The target was NADH-quinone oxidoreductase subunit C from an Armatimonadota bacterium: MSETTESTVRKAFPEAVLDASEIDGVLNLKLAANFLLDVCRLLYSHDDLSFDYLADITAIDWRDRIEVVYRLTNLATNAKVVLRVDLDRNDPQVESVSSVWKGAEWQEREVYDLMGVRFIGHPDLRRILLPEDWEGHPLRKDYVIPD

The starting design was a 68-residue minibinder: MKEERAEIAKQAIKKYVEVLPLDQAEQVKKAIKEDNSKETIRLLKKYAENRYARLLLVLYREFLELKN

Here is the predicted structure of the unmutated complex.
């Protein structure tokens, strides 16, 4: 399953996969950020893959970059894959995957709100947890809460 | 839509309190269950070197504002 997933992605998008590893039995693919949406469409629509469930989107502040992590599941088989993209910490942006999974709309707003990642093509990207006039993104490592 | 902001804040608080170390999470959850806003804020300020405790303080203050 993991070998089929990785090989299918590499065959369709030879330059997309920057690294592949297995963490706790789950395939992890580091993708070039500009291929994220194309790879997501493939993972969703390919009959042998059918990753129809986006379990979560999270972001990690590594101080030198922001990594966005997408956890995908095929609900019928319980097959899982994790996608990882590294973004410029000073202007983190990547295409929205809300056109692939409707559930991404809410999760992308949360990541935008807390970490400042802009999801290009999102239908309504605005803060969801914090007030609209809140300054900054509280989960960034350099964030300081004003008193 | 805006009436539901308090529920959004509440669900986010439930999500992120679990990211705290276990003993801290249990103390904060207990204070929230007891509707003890002073103790909840005190604990979150005490633990504020953790970014998630700081996030929780922001969310909890917003939650209290929306309830009042």
């Amino acid at each position: 399953m993991s070998e089929t997933t990785e090989s299918t992605v590499r065959k369709a998008f030879p330059e997309a996969v920057l690294d592949a590893s297995e963490i706790d039995g789950v395939l992890n693919l580091k993708l070039a950020a500009n291929f994220l949406l194309d790879v997501c469409r493939l993972l969703y629509s390919h009959d042998d893959l059918s990753f129809d469930y986006l379990a979560d989107i999270t972001a990690i502040d590594w101080r030198d970059r922001i990594e966005v992590v997408y956890r995908l599941t095929n609900l019928a088989t319980n097959a899982k894959v994790v996608l990882r993209v590294d973004l410029d910490r000073n202007d983190p942006q990547v295409e929205s995957v809300s056109s692939v999974w409707k559930g991404a709309e809410w999760q992308e707003r949360e990541v935008y709100d807390l970490m400042g990642v802009r999801f290009i093509g999102h239908p309504d990207l605005r803060r969801i947890l914090l007030p609209e006039d809140w300054e900054g993104h509280p989960l960034r490592k350099d964030y300081v809460i004003p008193d | 839509m805006k009436e539901e902001r308090a529920e959004i804040a509440k669900q986010a608080i439930k999500k992120y309190v679990e990211v705290l170390p276990l003993d801290q999470a249990e103390q904060v959850k207990k204070a929230i269950k007891e509707d003890n806003s002073k103790e909840t804020i005190r604990l979150l300020k005490k633990y504020a070197e953790n970014r998630y405790a700081r996030l929780l303080l922001v969310l909890y203050r917003e939650f209290l504002e929306l309830k009042n």

The site consisted mostly of target loops, which presented Leu129, Leu130, Pro131, Trp134, Pro138, Leu139, Lys141 and Ile145, with Trp106, Glu110 and Leu114 coming from helical structure. The binder met this largely nonpolar surface with helices 1 and 4, and its Lys15 formed a salt bridge with target Glu110. All structures and outcomes here were computed rather than measured.

The starting design served as the reference until a mutant outranked it. The first change was Y16R in helix 1, where the binder's Tyr16 hydrogen-bonded to target Glu110 and lay against both Glu110 and Leu114. The prediction for Y16R was that binding went down. The mutant could not be placed reliably on the target. Arginine can pair with glutamate, but a flexible, charged chain was probably a poor substitute for a ring beside a leucine.

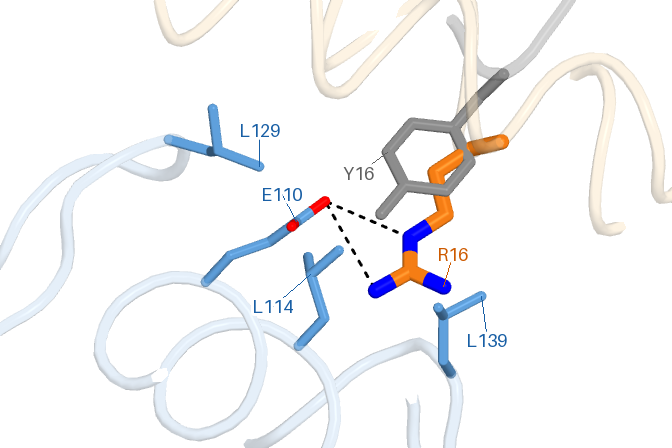
Y16R, with the old side chain in gray, the new one in orange, and target Glu110, Leu114, Leu129 and Leu139 in blue. Each close-up shows one of several predicted models, with close polar atoms joined by dashes; the text goes by what most predictions agree on, which may be fewer bonds.

Y52N put a small amide in helix 4, in place of a tyrosine that rested on target Leu139. Checked in silico, it looked like a wash, and the reference stayed. The mutant's position on the target was uncertain, so the contacts could not explain why losing the ring made so little difference.

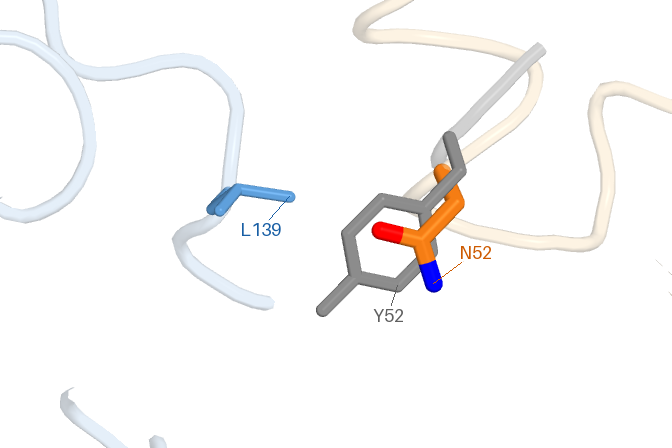
Y52N beside target Leu139.

Y16H exchanged the tyrosine at target Glu110 and Leu114 for a smaller aromatic residue. Against the reference, predicted binding came out worse, and no dependable arrangement of the complex emerged. Histidine can donate a hydrogen bond, but it may have been too short to reach the carboxylate and too polar to suit the leucine.

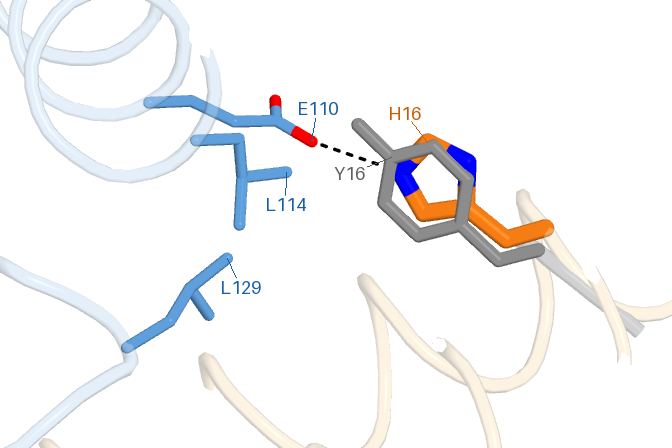
Y16H with target Glu110, Leu114 and Leu129.

L59D replaced a helix 4 leucine that touched target Leu129. In the model, this appeared to leave the binder worse at binding, with its placement unresolved. A carboxylate is costly to strip of water, and a neighboring leucine would offer it nothing in return, which probably accounted for the loss.

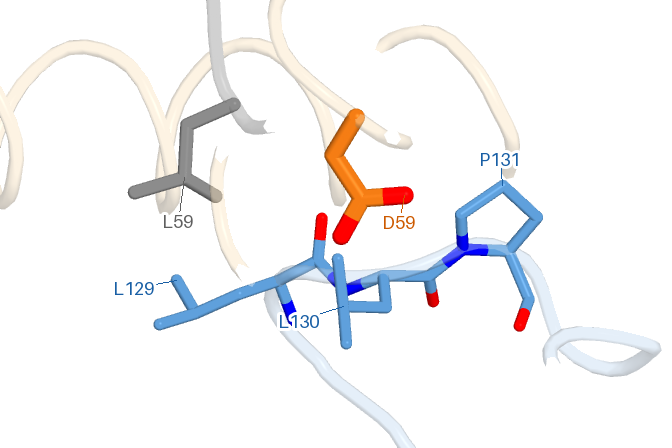
L59D laid onto the reference pose, with target Leu129, Leu130 and Pro131.

L55Y enlarged a helix 4 leucine that sat among target Leu114, Pro138 and Leu139. This mutant's computed binding was weaker than that of the reference. There was no trustworthy structure to inspect, but a hollow that suited a branched aliphatic side chain may have had trouble accepting a long, rigid ring with a polar tip.

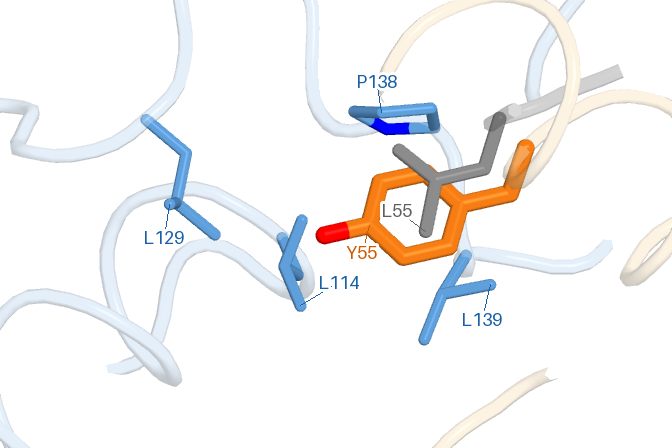
L55Y with target Leu114, Leu129, Pro138 and Leu139.

One helical turn along, V58E changed a valine in contact with target Leu130 and Trp134. The computed call was that binding dropped. The new contacts could not be established, though I suspect that glutamate was both too long and too polar for the place valine had occupied.

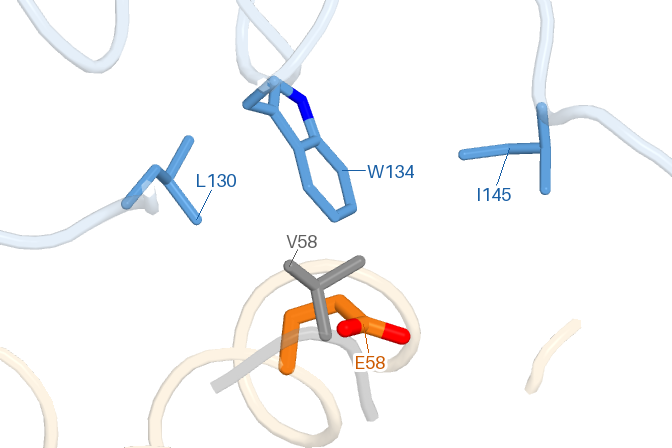
V58E with target Leu130, Trp134 and Ile145.

Y16F kept the ring that lay against target Glu110 and Leu114 and removed only its hydroxyl. In silico, it looked like a downgrade, and the binding geometry was left in doubt. Because the change was so small, it suggested that the hydrogen bond to target Glu110 mattered and that a ring alone was insufficient.

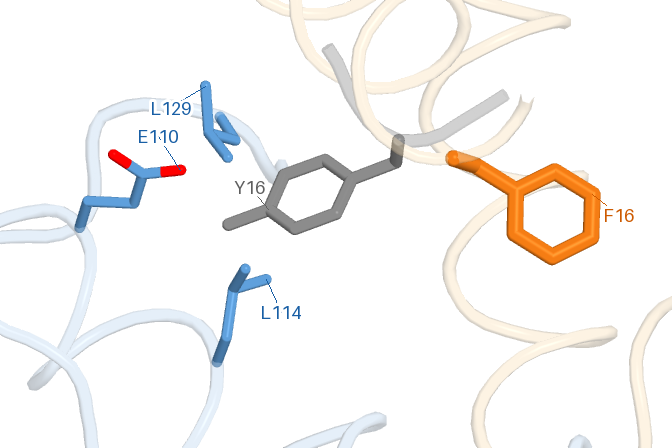
Y16F laid onto the reference pose, with target Glu110, Leu114 and Leu129.

I8V trimmed a carbon from the helix 1 isoleucine that leaned on target Trp106. Mutant and reference came out about equivalent in predicted binding, so the change was not kept. The valine touched target Leu129 instead, and one modest nonpolar contact may simply have stood in for another.

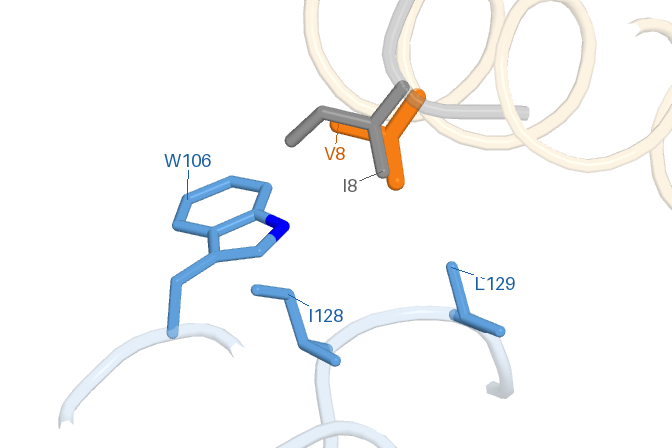
I8V with target Trp106, Ile128 and Leu129.

L55K returned to the leucine nestled among target Leu114, Pro138 and Leu139. As modelled, lysine appeared to make the binder worse at engaging the target, and it gave no well-defined complex. Taken with the tyrosine mutant, this suggested that the position needed a compact, wholly nonpolar side chain.

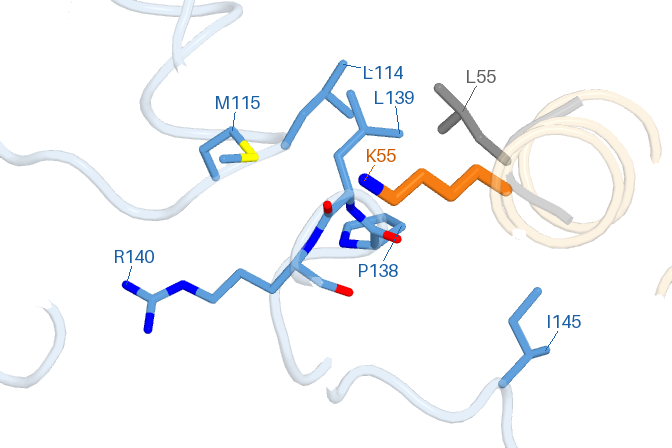
L55K laid onto the reference pose, with target Leu114, Met115, Pro138, Leu139, Arg140 and Ile145.

V58W put an indole where valine had met target Leu130 and Trp134. Its binding was predicted to be weaker than the reference's, and its placement was unreliable. Since a large hydrophobic residue and a charged one had both lost ground here, limited room was a plausible common cause.

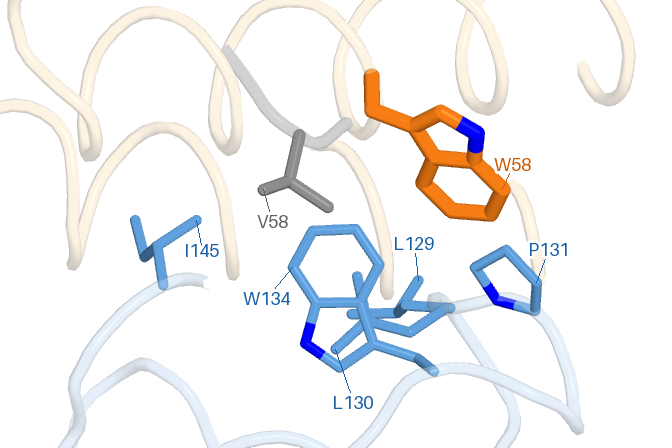
V58W with target Leu129, Leu130, Pro131, Trp134 and Ile145.

A9V added two methyl groups to a helix 1 alanine that had no consistent contact with the target. The call here was that predicted binding went up by a large margin, and this mutant became the reference. Val9 reached target Leu129, while the binder's Arg5, a turn away, gained a hydrogen bond to the backbone of that same leucine. The valine probably filled a gap and steadied helix 1 against the loop, which would explain how a small change could also engage a neighboring side chain.

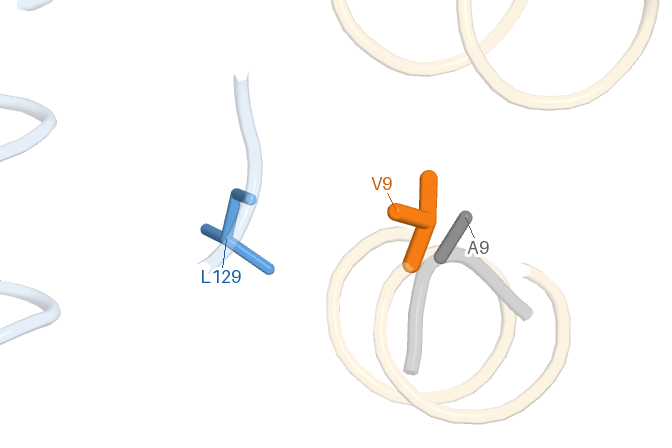
A9V beside target Leu129.

With Val9 in place, Y52L swapped the tyrosine on target Leu139 for an aliphatic residue. Checked computationally, it looked like a severe downgrade. Leu52 only grazed target Leu139, so lost packing may have contributed. Yet asparagine had been neutral here in the starting design. The ring may have mattered more once Val9 was present, but the contacts did not settle that.

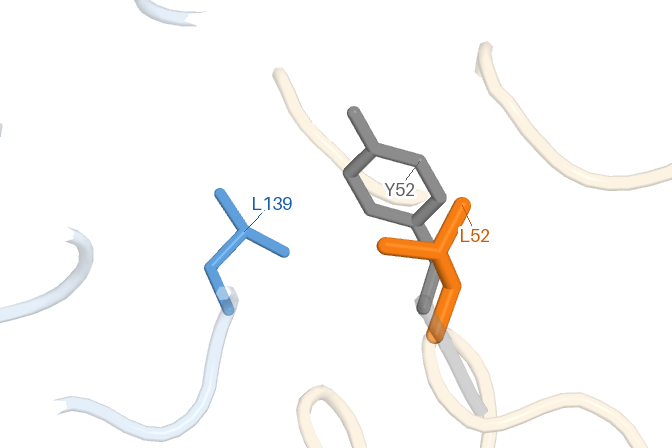
Y52L beside target Leu139.

A12W replaced a helix 1 alanine whose methyl group lay against target Leu129. Set against the reference, its predicted binding was far worse. No convincing docked arrangement was found. The helix probably passed so close to the target loop here that an indole could not fit between them.

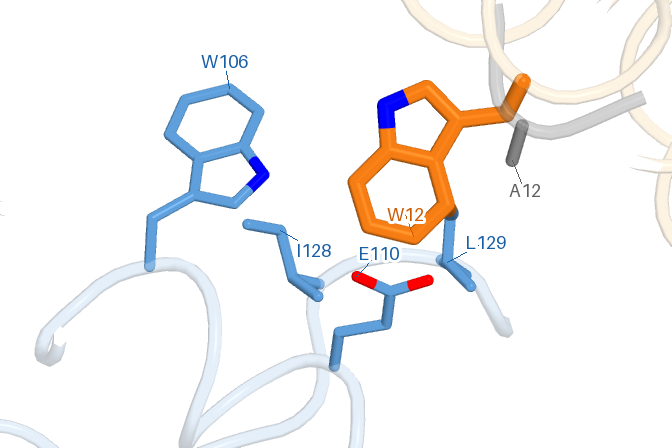
A12W with target Trp106, Glu110, Ile128 and Leu129.

I8R put a long, charged side chain in place of the isoleucine touching target Trp106. In the model, it appeared to leave the binder better at binding, and it joined A9V in the reference. Arg8 kept the contact with target Trp106, extended along target Ile128 and hydrogen-bonded to that residue's backbone. Its aliphatic stem apparently did the isoleucine's job, while its guanidinium group found a polar partner that neither isoleucine nor valine could use.

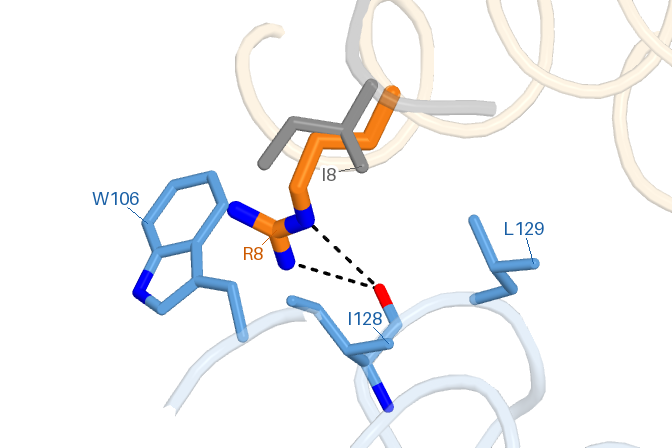
I8R with target Trp106, Ile128 and Leu129.

A12L placed a medium-sized hydrophobic residue where alanine met target Leu129. The computed binding of this mutant was far weaker than that of the reference. The binder adopted a different pose, with Leu12 against target Pro131 and Trp134. As with tryptophan, the likely trouble was lack of space, so these new contacts were probably a sign of displacement.

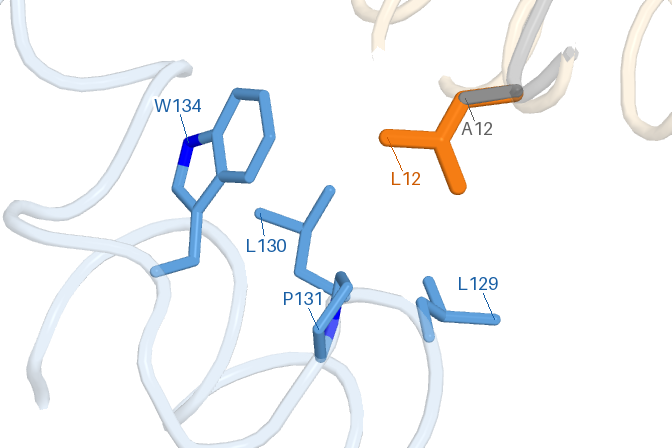
A12L with the old binder laid onto the new pose, showing target Leu129, Leu130, Pro131 and Trp134.

R5N shortened the helix 1 arginine, which by then lay along target Leu129 and Pro131 as well as hydrogen-bonding to the Leu129 backbone. The prediction was that binding fell. Asn5 made no persistent contact with the target. An amide can also donate a hydrogen bond, but it presumably could not span the distance to the loop.

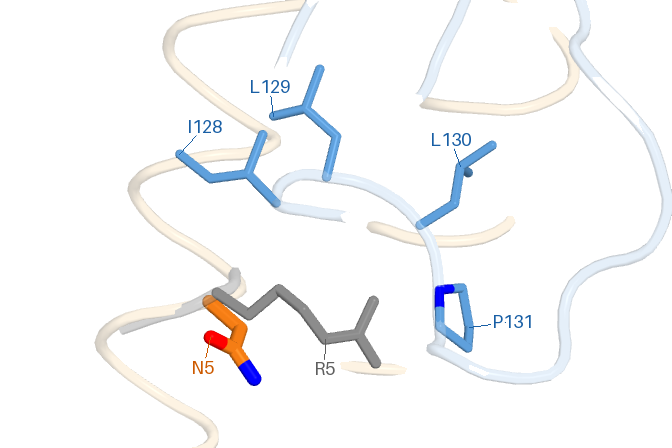
R5N with target Ile128, Leu129, Leu130 and Pro131.

R51V changed a helix 4 arginine that, in this reference, touched target Leu139 and sat close to target Lys141. In silico, it looked like an upgrade, and it was carried forward with A9V and I8R. Val51 retained the contact with target Leu139. The likely benefit was relief of repulsion between two positive side chains, achieved without giving up the nonpolar contact.

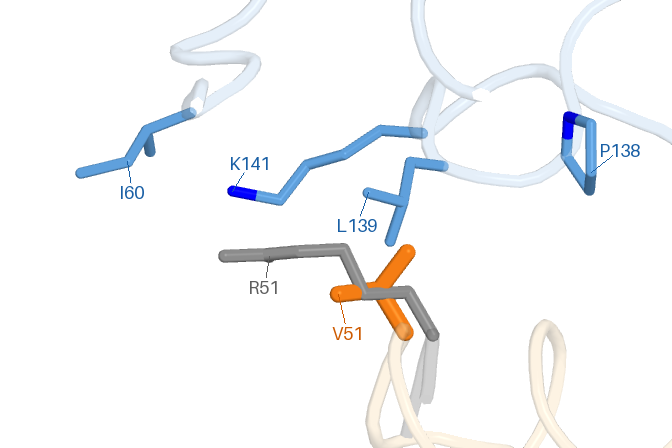
R51V with target Ile60, Pro138, Leu139 and Lys141.

R54W replaced a helix 4 arginine that rested against target Ile145. Compared with the new reference, predicted binding came out far worse. The tryptophan itself spread across target Trp134, Pro138, Tyr143, Ile145 and Pro146. Over in helix 1, however, the binder's Arg5 lost its packing against target Leu129 and Pro131, although it gained a hydrogen bond to the backbone of target Leu130. The binder's Arg8 also lost its hydrogen bond to target Ile128. Accommodating the indole may have shifted the binder enough to cost more on one helix than it gained on the other.

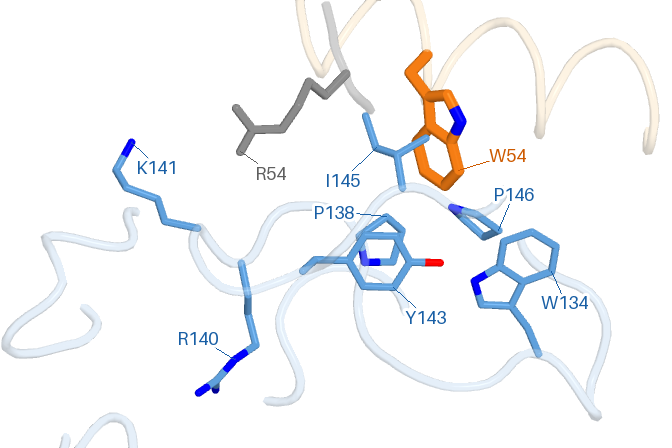
R54W with target Trp134, Pro138, Arg140, Lys141, Tyr143, Ile145 and Pro146.

Y16M substituted a flexible thioether for the tyrosine that hydrogen-bonded to target Glu110 and touched target Leu114. As modelled, it left the binder far worse at binding the target. Met16 still reached the leucine but had neither the hydrogen bond nor the packing with the glutamate. All four replacements at this position were consistent with a need for ring and hydroxyl together.

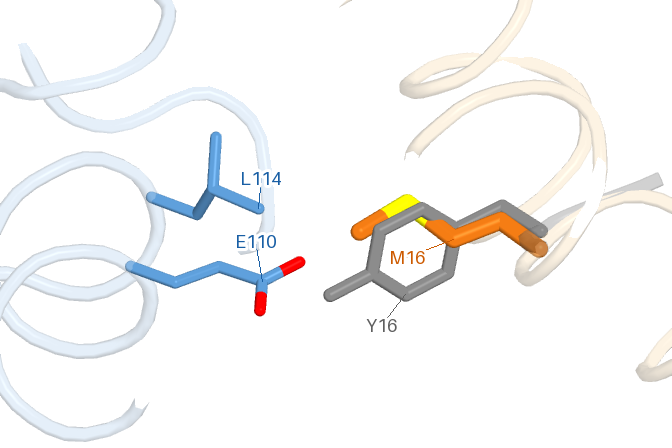
Y16M with target Glu110 and Leu114.

The best design carried I8R, A9V and R51V, had a confidently modelled interface, and was predicted to bind far better than the start: MKEERAERVKQAIKKYVEVLPLDQAEQVKKAIKEDNSKETIRLLKKYAENVYARLLLVLYREFLELKN

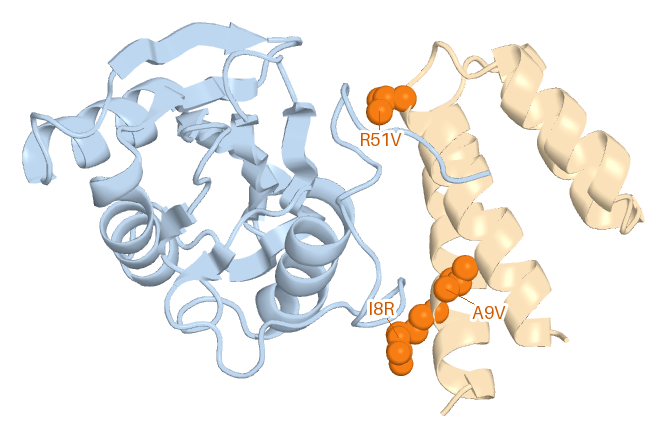
The whole final complex, with the target in pale blue, the binder in pale orange, and the side chains changed by I8R, A9V and R51V as orange spheres.

Overall, the predictions favored a binder whose helix 1 fitted closely around target Leu129. That meant valine at binder position 9 to reach the leucine, alanine at 12 where there seemed to be no room for bulk, and arginines at 5 and 8, long enough to lie along the loop and hydrogen-bond to its backbone. Tyrosine was preferred at binder position 16, where it served both target Glu110 and Leu114. The binder's Lys15 kept its salt bridge to that glutamate, though it was never varied.

On helix 4, the predictions favored compact nonpolar side chains, namely Val51, Leu55, Val58 and Leu59, facing the target's leucines, Pro138 and Trp134. They also favored keeping binder Arg54 against target Ile145 and, at least with Val9 present, Tyr52 against target Leu139. In the final model, binder Leu57 touched target Ile145, binder Arg61 hydrogen-bonded to the backbone of target Pro146, and binder Glu62 met target Pro131, but no mutant probed their importance. The predictions argued against charge at binder positions 55, 58 and 59, a positive residue beside target Lys141, and added bulk at binder positions 12, 54, 55 and 58, even where the larger side chain touched more of the target.